Student: Which surface of the target, a bacterial SCP2 domain-containing protein, does this antibody Fv cover? Each chain is numbered sequentially.

Target: MATHKAFTQEWLDAWKQKIAGSQEYKEIAKEWEGSVGLICNADPSKNIPNPVYLFTDYWHGDVRDFLVCDETKVQTAKFIMTGDYARWKQVAKKELDATKALMQGKLKLKGDLTYVVRNVKTINKVIDLLTEVQTVWPDDV

Starting design: VH: QVQLVQSGAEVKKPGASVKVSCKAFGYTLTDYLMHWVRQAPGQGLEWVGWINPALGETRYAQKFQGRVTMTRDTSISTAYMELSRLRSDDTAVYYCARLQVTEEGIGLDYWGQGTMVTVSS VL: DIQMTQSPSSVSASVGDRVTIACQASQSIRDWVNWYQQRPGKAPQLLIYKASNLQSGVPSRFSGSGSGTDFTLTINSLQPEDFATYYCQQSYSLPFTFGGGTKLEIK

Predicted structure:
């Protein structure tokens, strides 16, 4: 099984492949329209010297561009979710529910919260598929 | 047991303000959006707005924009709705209601008992 | 804003009857409709969410159906406690909007 360093294009491509190969995702995500920008704040103590910007694009059960990018590109996303590395790692490991994290402010949302809460099942499925990617996190030994 | 307990009935004059409280029991206030819905006597239900208690973020129905303020005090698990520049057509029962969010859908699953606000001269 | 139109505005029925209440949205809301029961002098209670899902503790004589713009609430074999006012509500977009209500009265 290939192992991928978190926040690299290789890792993002592996995640995209898991989503694209899921028939269950296609059915669940039929109504989802729009891109999601993910921002991990810089944390030098966790080997993240600069903010990480990820652009992920979804359309009616399909996945489109998944890009490690810059701030200008990520700000074009329909939804933008921002948080500290510890929160992102908890979400990615299914230790913190993503929708609860957004509602509690552990991740900040720019975008329509009502749309997000209607689509909890889609969000959870995308994260479930991320858990199938063998990931080396920045603070792993 | 989840329960929402609201403050008592209020009688106000036109032009005054009212602040209704909603205390949450049996769950963590910051885990759910709190909605406010009103019902004029003999009438249907009208959505006023919501607050995210964790962040203090709010959304108000257009007709209340500029007159309603929703706040909370998380240390006492309480949400508040304040309505200013009251008019006689603001006479209604005001409810707080929690928004449940699941993979199967969303709905206002627990409601307070309601607070009657009467506006008369 | 999405308008929710309920019919009928009232209905008279006897214990044991089957009652159907209709709700129509002014635009497609897919299946994002909820139903609430309000007994006199009480707060509303959630019965049905996302068109057809029964809220925990709601008797199985209640059911919901529909998608798009047309939705129904059905109560099979009415019980004395079912005489109340029923509201549909769209949860598709803000502002959340409610139907005008249907008052179910004892015949």
């Amino acid at each position: 099984m290939a192992t991928h360093k978190a926040f690299t294009q290789e890792w993002l491509d592996a995640w995209k492949q898991k989503i694209a190969g899921s028939q269950e995702y296609k059915e669940i995500a039929k109504e989802w329209e729009g891109s999601v920008g993910l921002i991990c704040n810089a944390d030098p103590s966790k080997n993240i010297p600069n903010p990480v910007y990820l652009f992920t694009d979804y359309w009616h059960g399909d996945v489109r561009d998944f890009l490690v990018c810059d701030e200008t590109k990520v700000q074009t996303a329909k939804f933008i979710m921002t948080g500290d590395y510890a929160r992102w790692k908890q979400v990615a490991k299914k230790e913190l529910d993503a929708t609860k994290a957004l509602m509690q402010g552990k991740l900040k949302l720019k975008g329509d919260l009502t749309y997000v809460v209607r689509n909890v099942k889609t969000i959870n499925k995308v994260i479930d598929l991320l858990t199938e990617v063998q990931t080396v996190w920045p603070d792993d030994v | 047991q989840v329960q929402l307990v609201q403050s008592g009935a209020e009688v106000k004059k036109p032009g005054a303000s009212v602040k209704v409280s909603c205390k949450a029991f049996g769950y963590t206030l910051t885990d759910y959006l709190m909605h406010w819905v009103r019902q004029a006597p003999g009438q249907g239900l009208e959505w006023v707005g919501w607050i995210n208690p964790a962040l203090g973020e709010t959304r108000y129905a257009q007709k209340f924009q500029g007159r309603v303020t929703m706040t909370r005090d998380t240390s006492i698990s309480t949400a508040y709705m304040e309505l200013s520049r009251l008019r006689s057509d603001d006479t209604a029962v005001y409810y707080c209601a929690r928004l449940q969010v699941t993979e199967e859908g969303i709905g206002l699953d627990y409601w307070g008992q309601g607070t009657m606000v009467t506006v008369s001269s | 804003d999405i308008q929710m139109t309920q019919s009928p505005s009232s209905v008279s029925a006897s214990v044991g009857d089957r009652v159907t209440i209709a709700c129509q949205a002014s635009q497609s809301i897919r299946d994002w409709v909820n139903w609430y029961q309000q007994r006199p002098g009480k707060a509303p209670q959630l019965l049905i969410y996302k068109a057809s899902n029964l809220q925990s503790g709601v008797p199985s004589r209640f059911s919901g159906s529909g998608s798009g713009t047309d939705f129904t609430l059905t109560i099979n074999s009415l019980q004395p406690e079912d005489f109340a006012t029923y509201y549909c509500q769209q949860s598709y977009s803000l502002p959340f909007t409610f139907g005008g209500g249907t008052k179910l009265e004892i015949k």

Tutor: A mostly helical patch, where hydrophobic Met103, Leu113, Val117 and Val120 lie among polar Gln104, Thr114 and Asn124 and positively charged Arg118 and Lys121. All structures and binding effects here are computed, not measured.

Student: The first mutant is VL F96Q, in CDR-L3, where Phe96 grazes the target's Thr114. Is it a stronger binder than the starting design, or a weaker one?

Tutor: A weaker one, by prediction. Gln96 holds no steady contact, although VH Val101 now meets the target's Met103. An aromatic ring may fill this space better than a flexible polar amide.

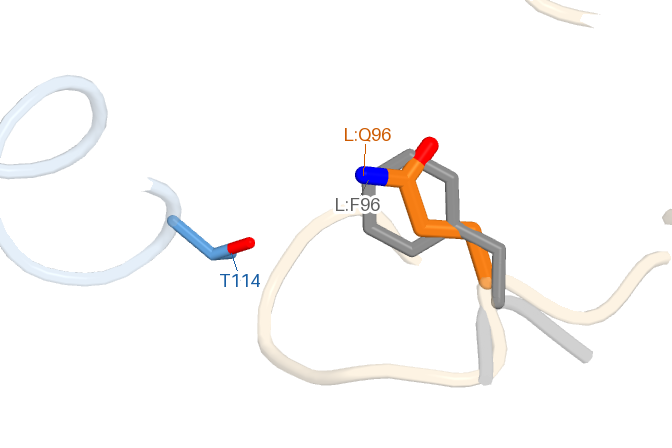
VL F96Q beside the target's Thr114, with the old side chain gray, the new one orange and the target blue. Each close-up shows one of several predicted models, with close polar atoms joined by dashes; a bond that most other predictions lack is treated as absent in the text.

Student: In VL S91A/L94W, also in CDR-L3, the old serine brushes the target's Arg118 and the leucine its Thr114. Would you expect this to destabilise the complex?

Tutor: No, predicted stability stays about the same, so the starting design stands. Ala91 still brushes Arg118, while Trp94 lies against Thr114 and hydrogen-bonds to it. Extra contacts need not bring a net gain.

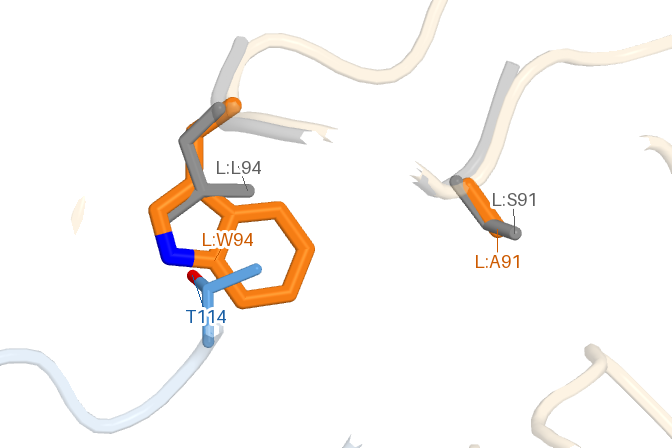
VL S91A/L94W, with the target's Thr114.

Student: VH Arg59 in CDR-H2 just reaches the target's Asp112, as VL Phe96 does Thr114. Can VH R59W/VL F96L out-bind the starting design?

Tutor: No, it is predicted to fall short. Neither new residue keeps a steady contact, though VH Trp50 settles against the target's Leu113. Losing either the ring or a weak attraction to Asp112 could be responsible.

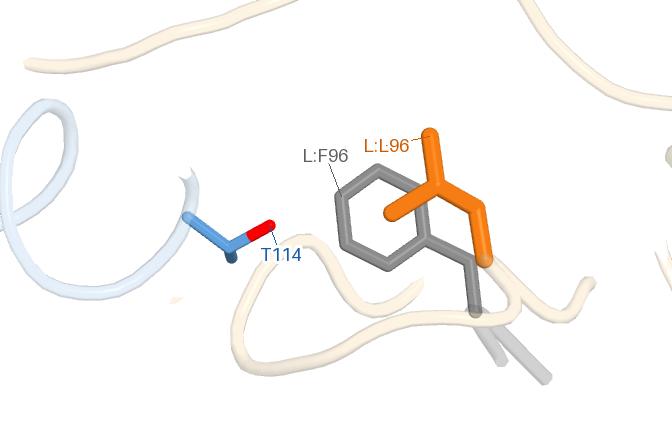
VL F96L, with the target's Thr114.

Student: VH T30V/T102R replaces a CDR-H1 threonine skimming the target's Met103 and Gln104, and a CDR-H3 threonine skimming Val120. Could it boost binding?

Tutor: No, computed binding stays level, and neither mutation is kept. Both replacements remain at the fringe of the same target residues, which may be why their chemistry matters little. VH Trp50 again gains contact with Leu113.

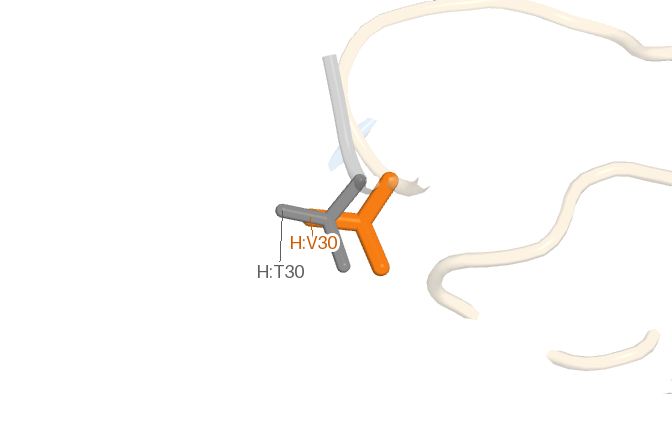
VH T30V, with no target residue near enough to draw.

Student: VH Asp31 in CDR-H1 hydrogen-bonds to the target's Gln104, and VH Leu55 in CDR-H2 rests on Gln104 and Gly105. Tighter or looser binding after VH D31W/L55Y?

Tutor: Far looser, in the prediction. The mutant has no reliable bound arrangement, so its contacts are unknown. Two bulky aromatics might crowd this edge while sacrificing the aspartate's hydrogen bond, but their effects cannot be separated.

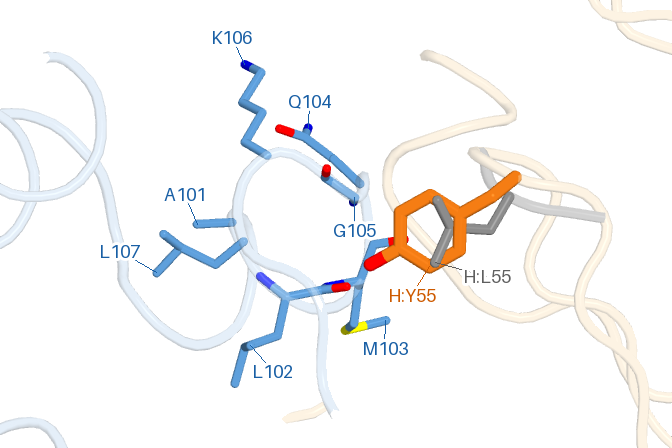
VH L55Y laid onto the earlier design's pose, beside target residues Ala101 through Leu107.

Student: In VH L108F/VL S91A, the CDR-H3 leucine has no lasting target contact, and the serine only brushes Arg118. Which describes this mutant, stronger or weaker?

Tutor: Stronger, as modelled, and it becomes the best design so far. Phe108 still makes no steady contact, and Ala91 stays marginal. Elsewhere, VL Phe96 closes onto the target's Thr114, while VH Val101 leaves Val120. The loops may be settling differently. S91A also appears in an earlier tie, but neither mutant isolates it.

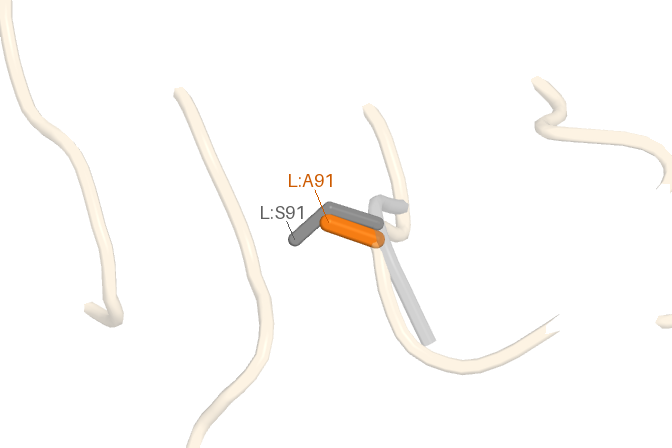
VL S91A, with no target residue close enough to show.

Student: On that background, VH Leu33 in CDR-H1 sits against the target's Leu113, and VL Leu94 grazes Thr114. Would you expect VH L33G/VL L94Y to destabilise the complex?

Tutor: Yes, a large destabilisation is predicted, and no dependable pose emerges. Glycine removes a side chain from the hydrophobic patch, probably leaving a cavity. Since VL position 94 accepts tryptophan in another pairing, I suspect the glycine, though the tyrosine may contribute.

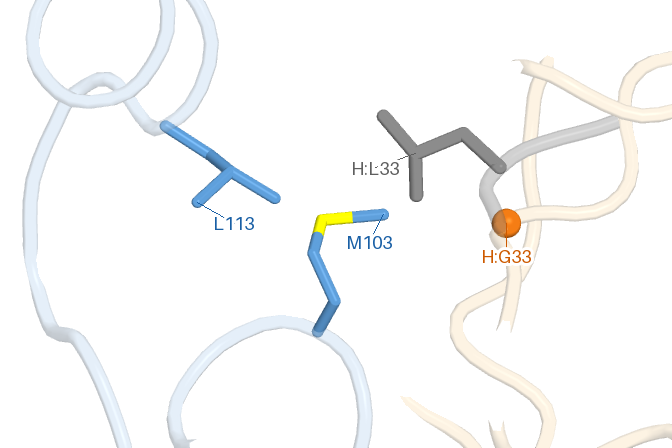
VH L33G, with the target's Met103 and Leu113.

Student: VH Q100M/VL D31E changes residues in CDR-H3 and CDR-L1 that have no steady hold on the target. Can it out-bind the best design so far?

Tutor: Yes, it is predicted to, and both mutations carry forward. Neither new side chain engages the target steadily, but VH Leu33 picks up Met103. The effect may be indirect; the contacts at the mutated positions don't explain it.

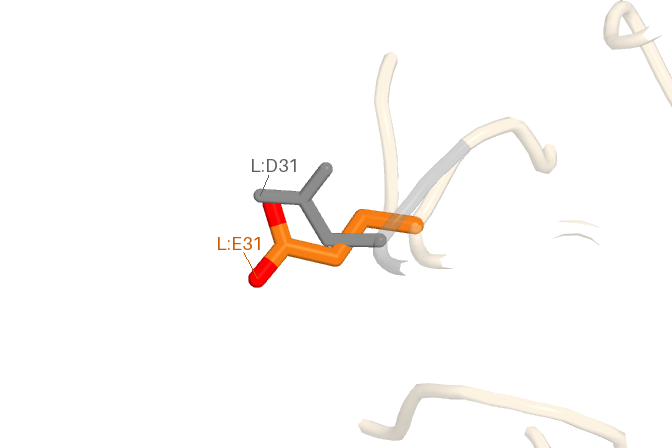
VL D31E, with no target residue within drawing range.

Student: VH Leu55 now lies against the target's Gly105. Could VH L55H raise the affinity?

Tutor: No, it is expected to reduce it. His55 only skims the target's Leu102 and Gly105. Glycine leaves its backbone exposed, and leucine probably covers that surface better than a flat, more polar ring does.

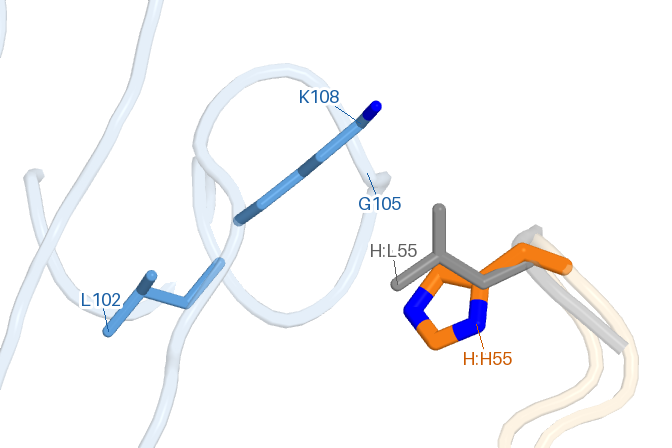
VH L55H, with the target's Leu102, Gly105 and Lys108.

Student: VL Leu94 still has only a glancing contact with the target's Thr114. Tighter or looser after VL L94I?

Tutor: Neither, really, in the prediction, so leucine stays. Ile94 meets Thr114 just as lightly. Moving a branch in the side chain probably matters little where the fit is loose.

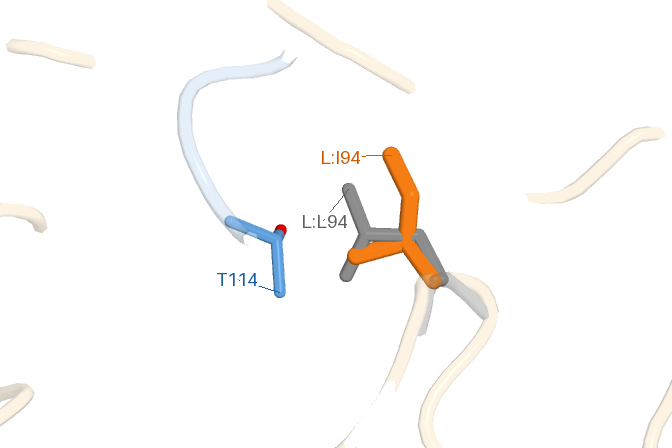
VL L94I, with the target's Thr114.

Student: In the best design so far, VH Asn52 in CDR-H2 only just reaches the target's Leu102 and Met103. Is VH N52L a stronger binder or a weaker one?

Tutor: A stronger one, by prediction, and it is kept. Leu52 nestles against Met103, whose greasy side chain plausibly prefers a hydrocarbon to an amide. Elsewhere in VH, Asp31 gains a backbone hydrogen bond with the target's Lys100, Leu55 reaches its Lys108, and Val101 its Thr99.

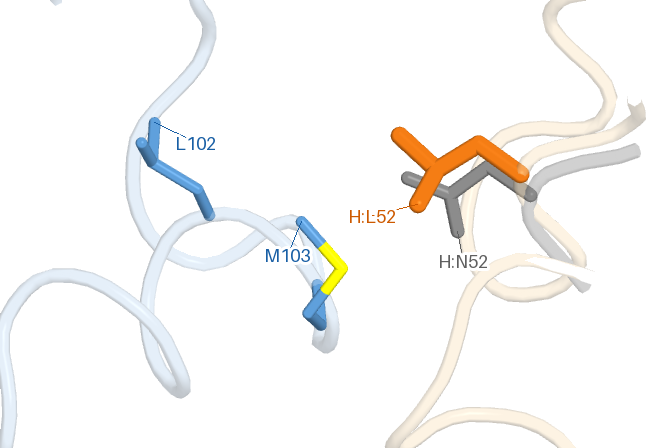
VH N52L, with the target's Leu102 and Met103.

Student: So VH Asp31 bonds to both Lys100 and Gln104. In CDR-H3, VH Glu103 lies along the target's Val120, Lys121 and Asn124, hydrogen-bonding to the last. Would VH D31E/E103D destabilise the complex?

Tutor: Yes, the modelled complex is less stable. VH Glu31 touches Gln104 but loses both hydrogen bonds. Asp103 keeps Lys121 and the bond to Asn124, but gives up Val120. VH Val101 also loses Thr99, while VH Ile106 gains Arg118. The charges are unchanged, so length probably matters at one or both positions.

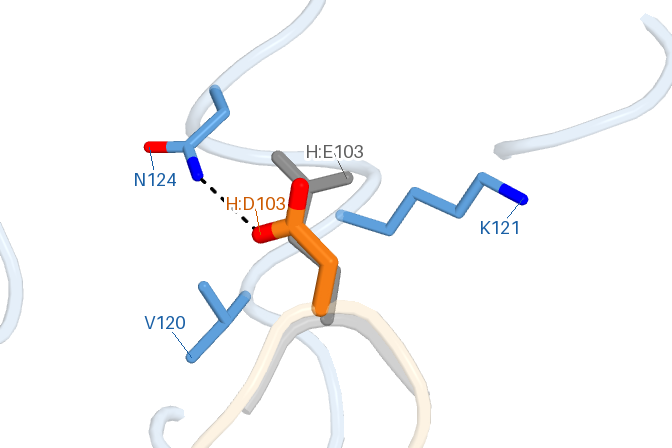
VH E103D, with the target's Val120, Lys121 and Asn124.

Student: VH Ile106 in CDR-H3 presses on the target's Val117, and VL Phe96 on Thr114. Can VH I106L/VL F96L out-bind the best design so far?

Tutor: No, the prediction is a tie, and it isn't kept. Leu106 spans Val117 and Arg118, Leu96 lets go of Thr114, and VH Asp31 loses its bond with Lys100. The broader contact at 106 might offset the missing ring.

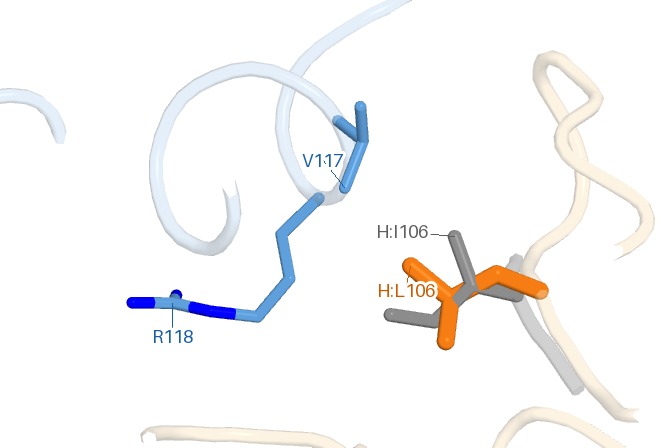
VH I106L, with the target's Val117 and Arg118.

Student: VH L33I/I106W alters that same isoleucine on Val117, plus the leucine covering the target's Met103 and Leu113. Could it boost binding?

Tutor: No, computed binding drops. Ile33 retains both partners and Trp106 contacts Thr114 and Val117. The Lys100 bond disappears, but that also happens in the preceding tie, so the contacts explain little. Isoleucine's branching or tryptophan's bulk may strain the fit.

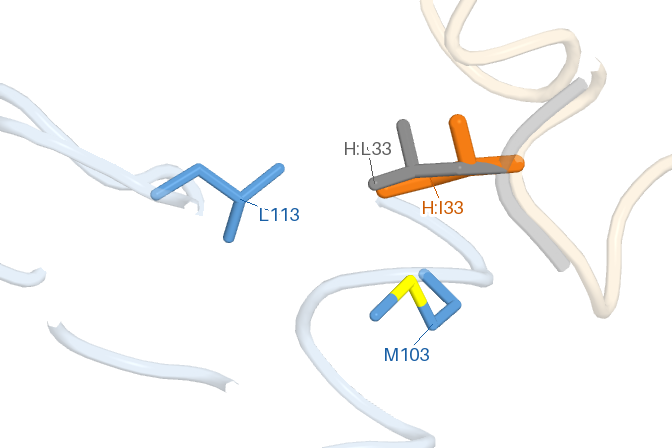
VH L33I, with the target's Met103 and Leu113.

Student: VL Trp32 in CDR-L1 leans on the target's Arg118, and VL Ser93 in CDR-L3 grazes Thr114. Tighter or looser after VL W32Q/S93Y?

Tutor: Neither, as predicted, so both are left behind. Gln32 still lies against Arg118, which VH Ile106 now also reaches. Tyr93 finds no steady partner, and the Lys100 bond is lost. Arg118 apparently can be covered without a ring at VL position 32.

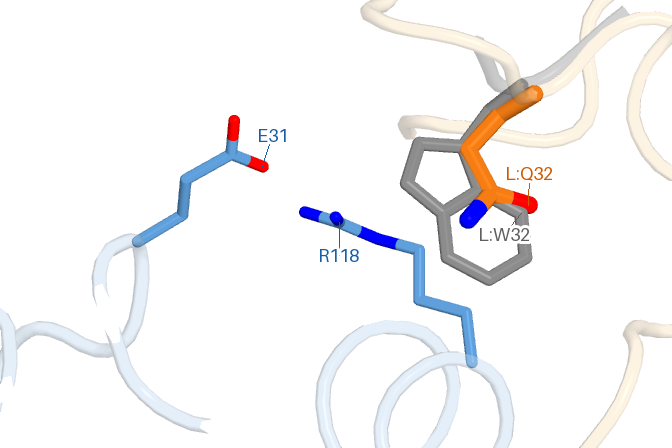
VL W32Q, with the target's Glu31 and Arg118.

Student: VL Ala91 lightly touches the target's Thr114 and Arg118. Does VL A91G make a stronger binder or a weaker one?

Tutor: Neither; it is predicted to bind equivalently, and alanine stays. Gly91 keeps both faint contacts, while VH Asp31 again loses its bond with Lys100. The methyl group seems to contribute little.

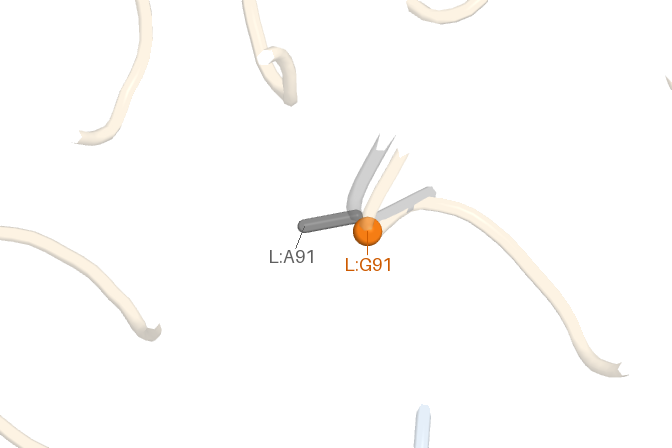
VL A91G, with no target residue near enough to appear.

Student: Which design is best overall?

Tutor: The one carrying VH N52L/Q100M/L108F and VL D31E/S91A. It is predicted to bind far better than the starting design, with a confidently modelled interface.

Final design: VH: QVQLVQSGAEVKKPGASVKVSCKAFGYTLTDYLMHWVRQAPGQGLEWVGWILPALGETRYAQKFQGRVTMTRDTSISTAYMELSRLRSDDTAVYYCARLMVTEEGIGFDYWGQGTMVTVSS VL: DIQMTQSPSSVSASVGDRVTIACQASQSIREWVNWYQQRPGKAPQLLIYKASNLQSGVPSRFSGSGSGTDFTLTINSLQPEDFATYYCQQAYSLPFTFGGGTKLEIK

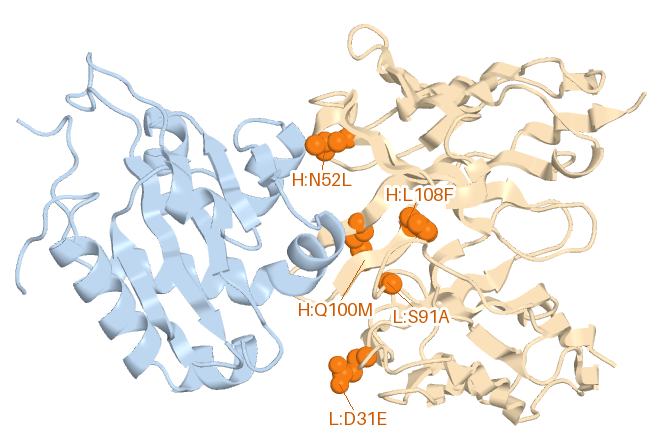
The whole final complex, with the target pale blue, the binder pale orange and side chains that differ from the start as orange spheres.

Student: What does this target want from a binder?

Tutor: The predictions favor hydrophobic side chains over its hydrophobic patch: VH Leu33 and Leu52 on Met103, VH Leu33 and Trp50 on Leu113, and VH Val101 and Ile106 on Val117. Leu52 is the only improvement traced to a single mutation. Nearby, they favor VH Leu55 over Gly105 and Lys108, and VL Phe96 against Thr114.

Around the rim, the favored design uses polar partners of suitable length. VH Asp31 bonds to Gln104 and VH Glu103 to Asn124, while salt bridges join VH Glu104 to Lys121 and VL Arg30 to the target's Glu31, though no mutant probes those bridges. VL Trp32 and Tyr92 cover Arg118. VH Met100 and Phe108 and VL Glu31 and Ala91 may help indirectly, but their gains come only in pairs.

The predictions argue against glutamine at VL 96 and histidine at VH 55. With less certainty, because the mutations are paired, they also discourage removing the side chain at VH 33, placing bulky aromatics at VH 31, 55, 59 or 106, and changing the lengths of the acids at VH 31 and 103.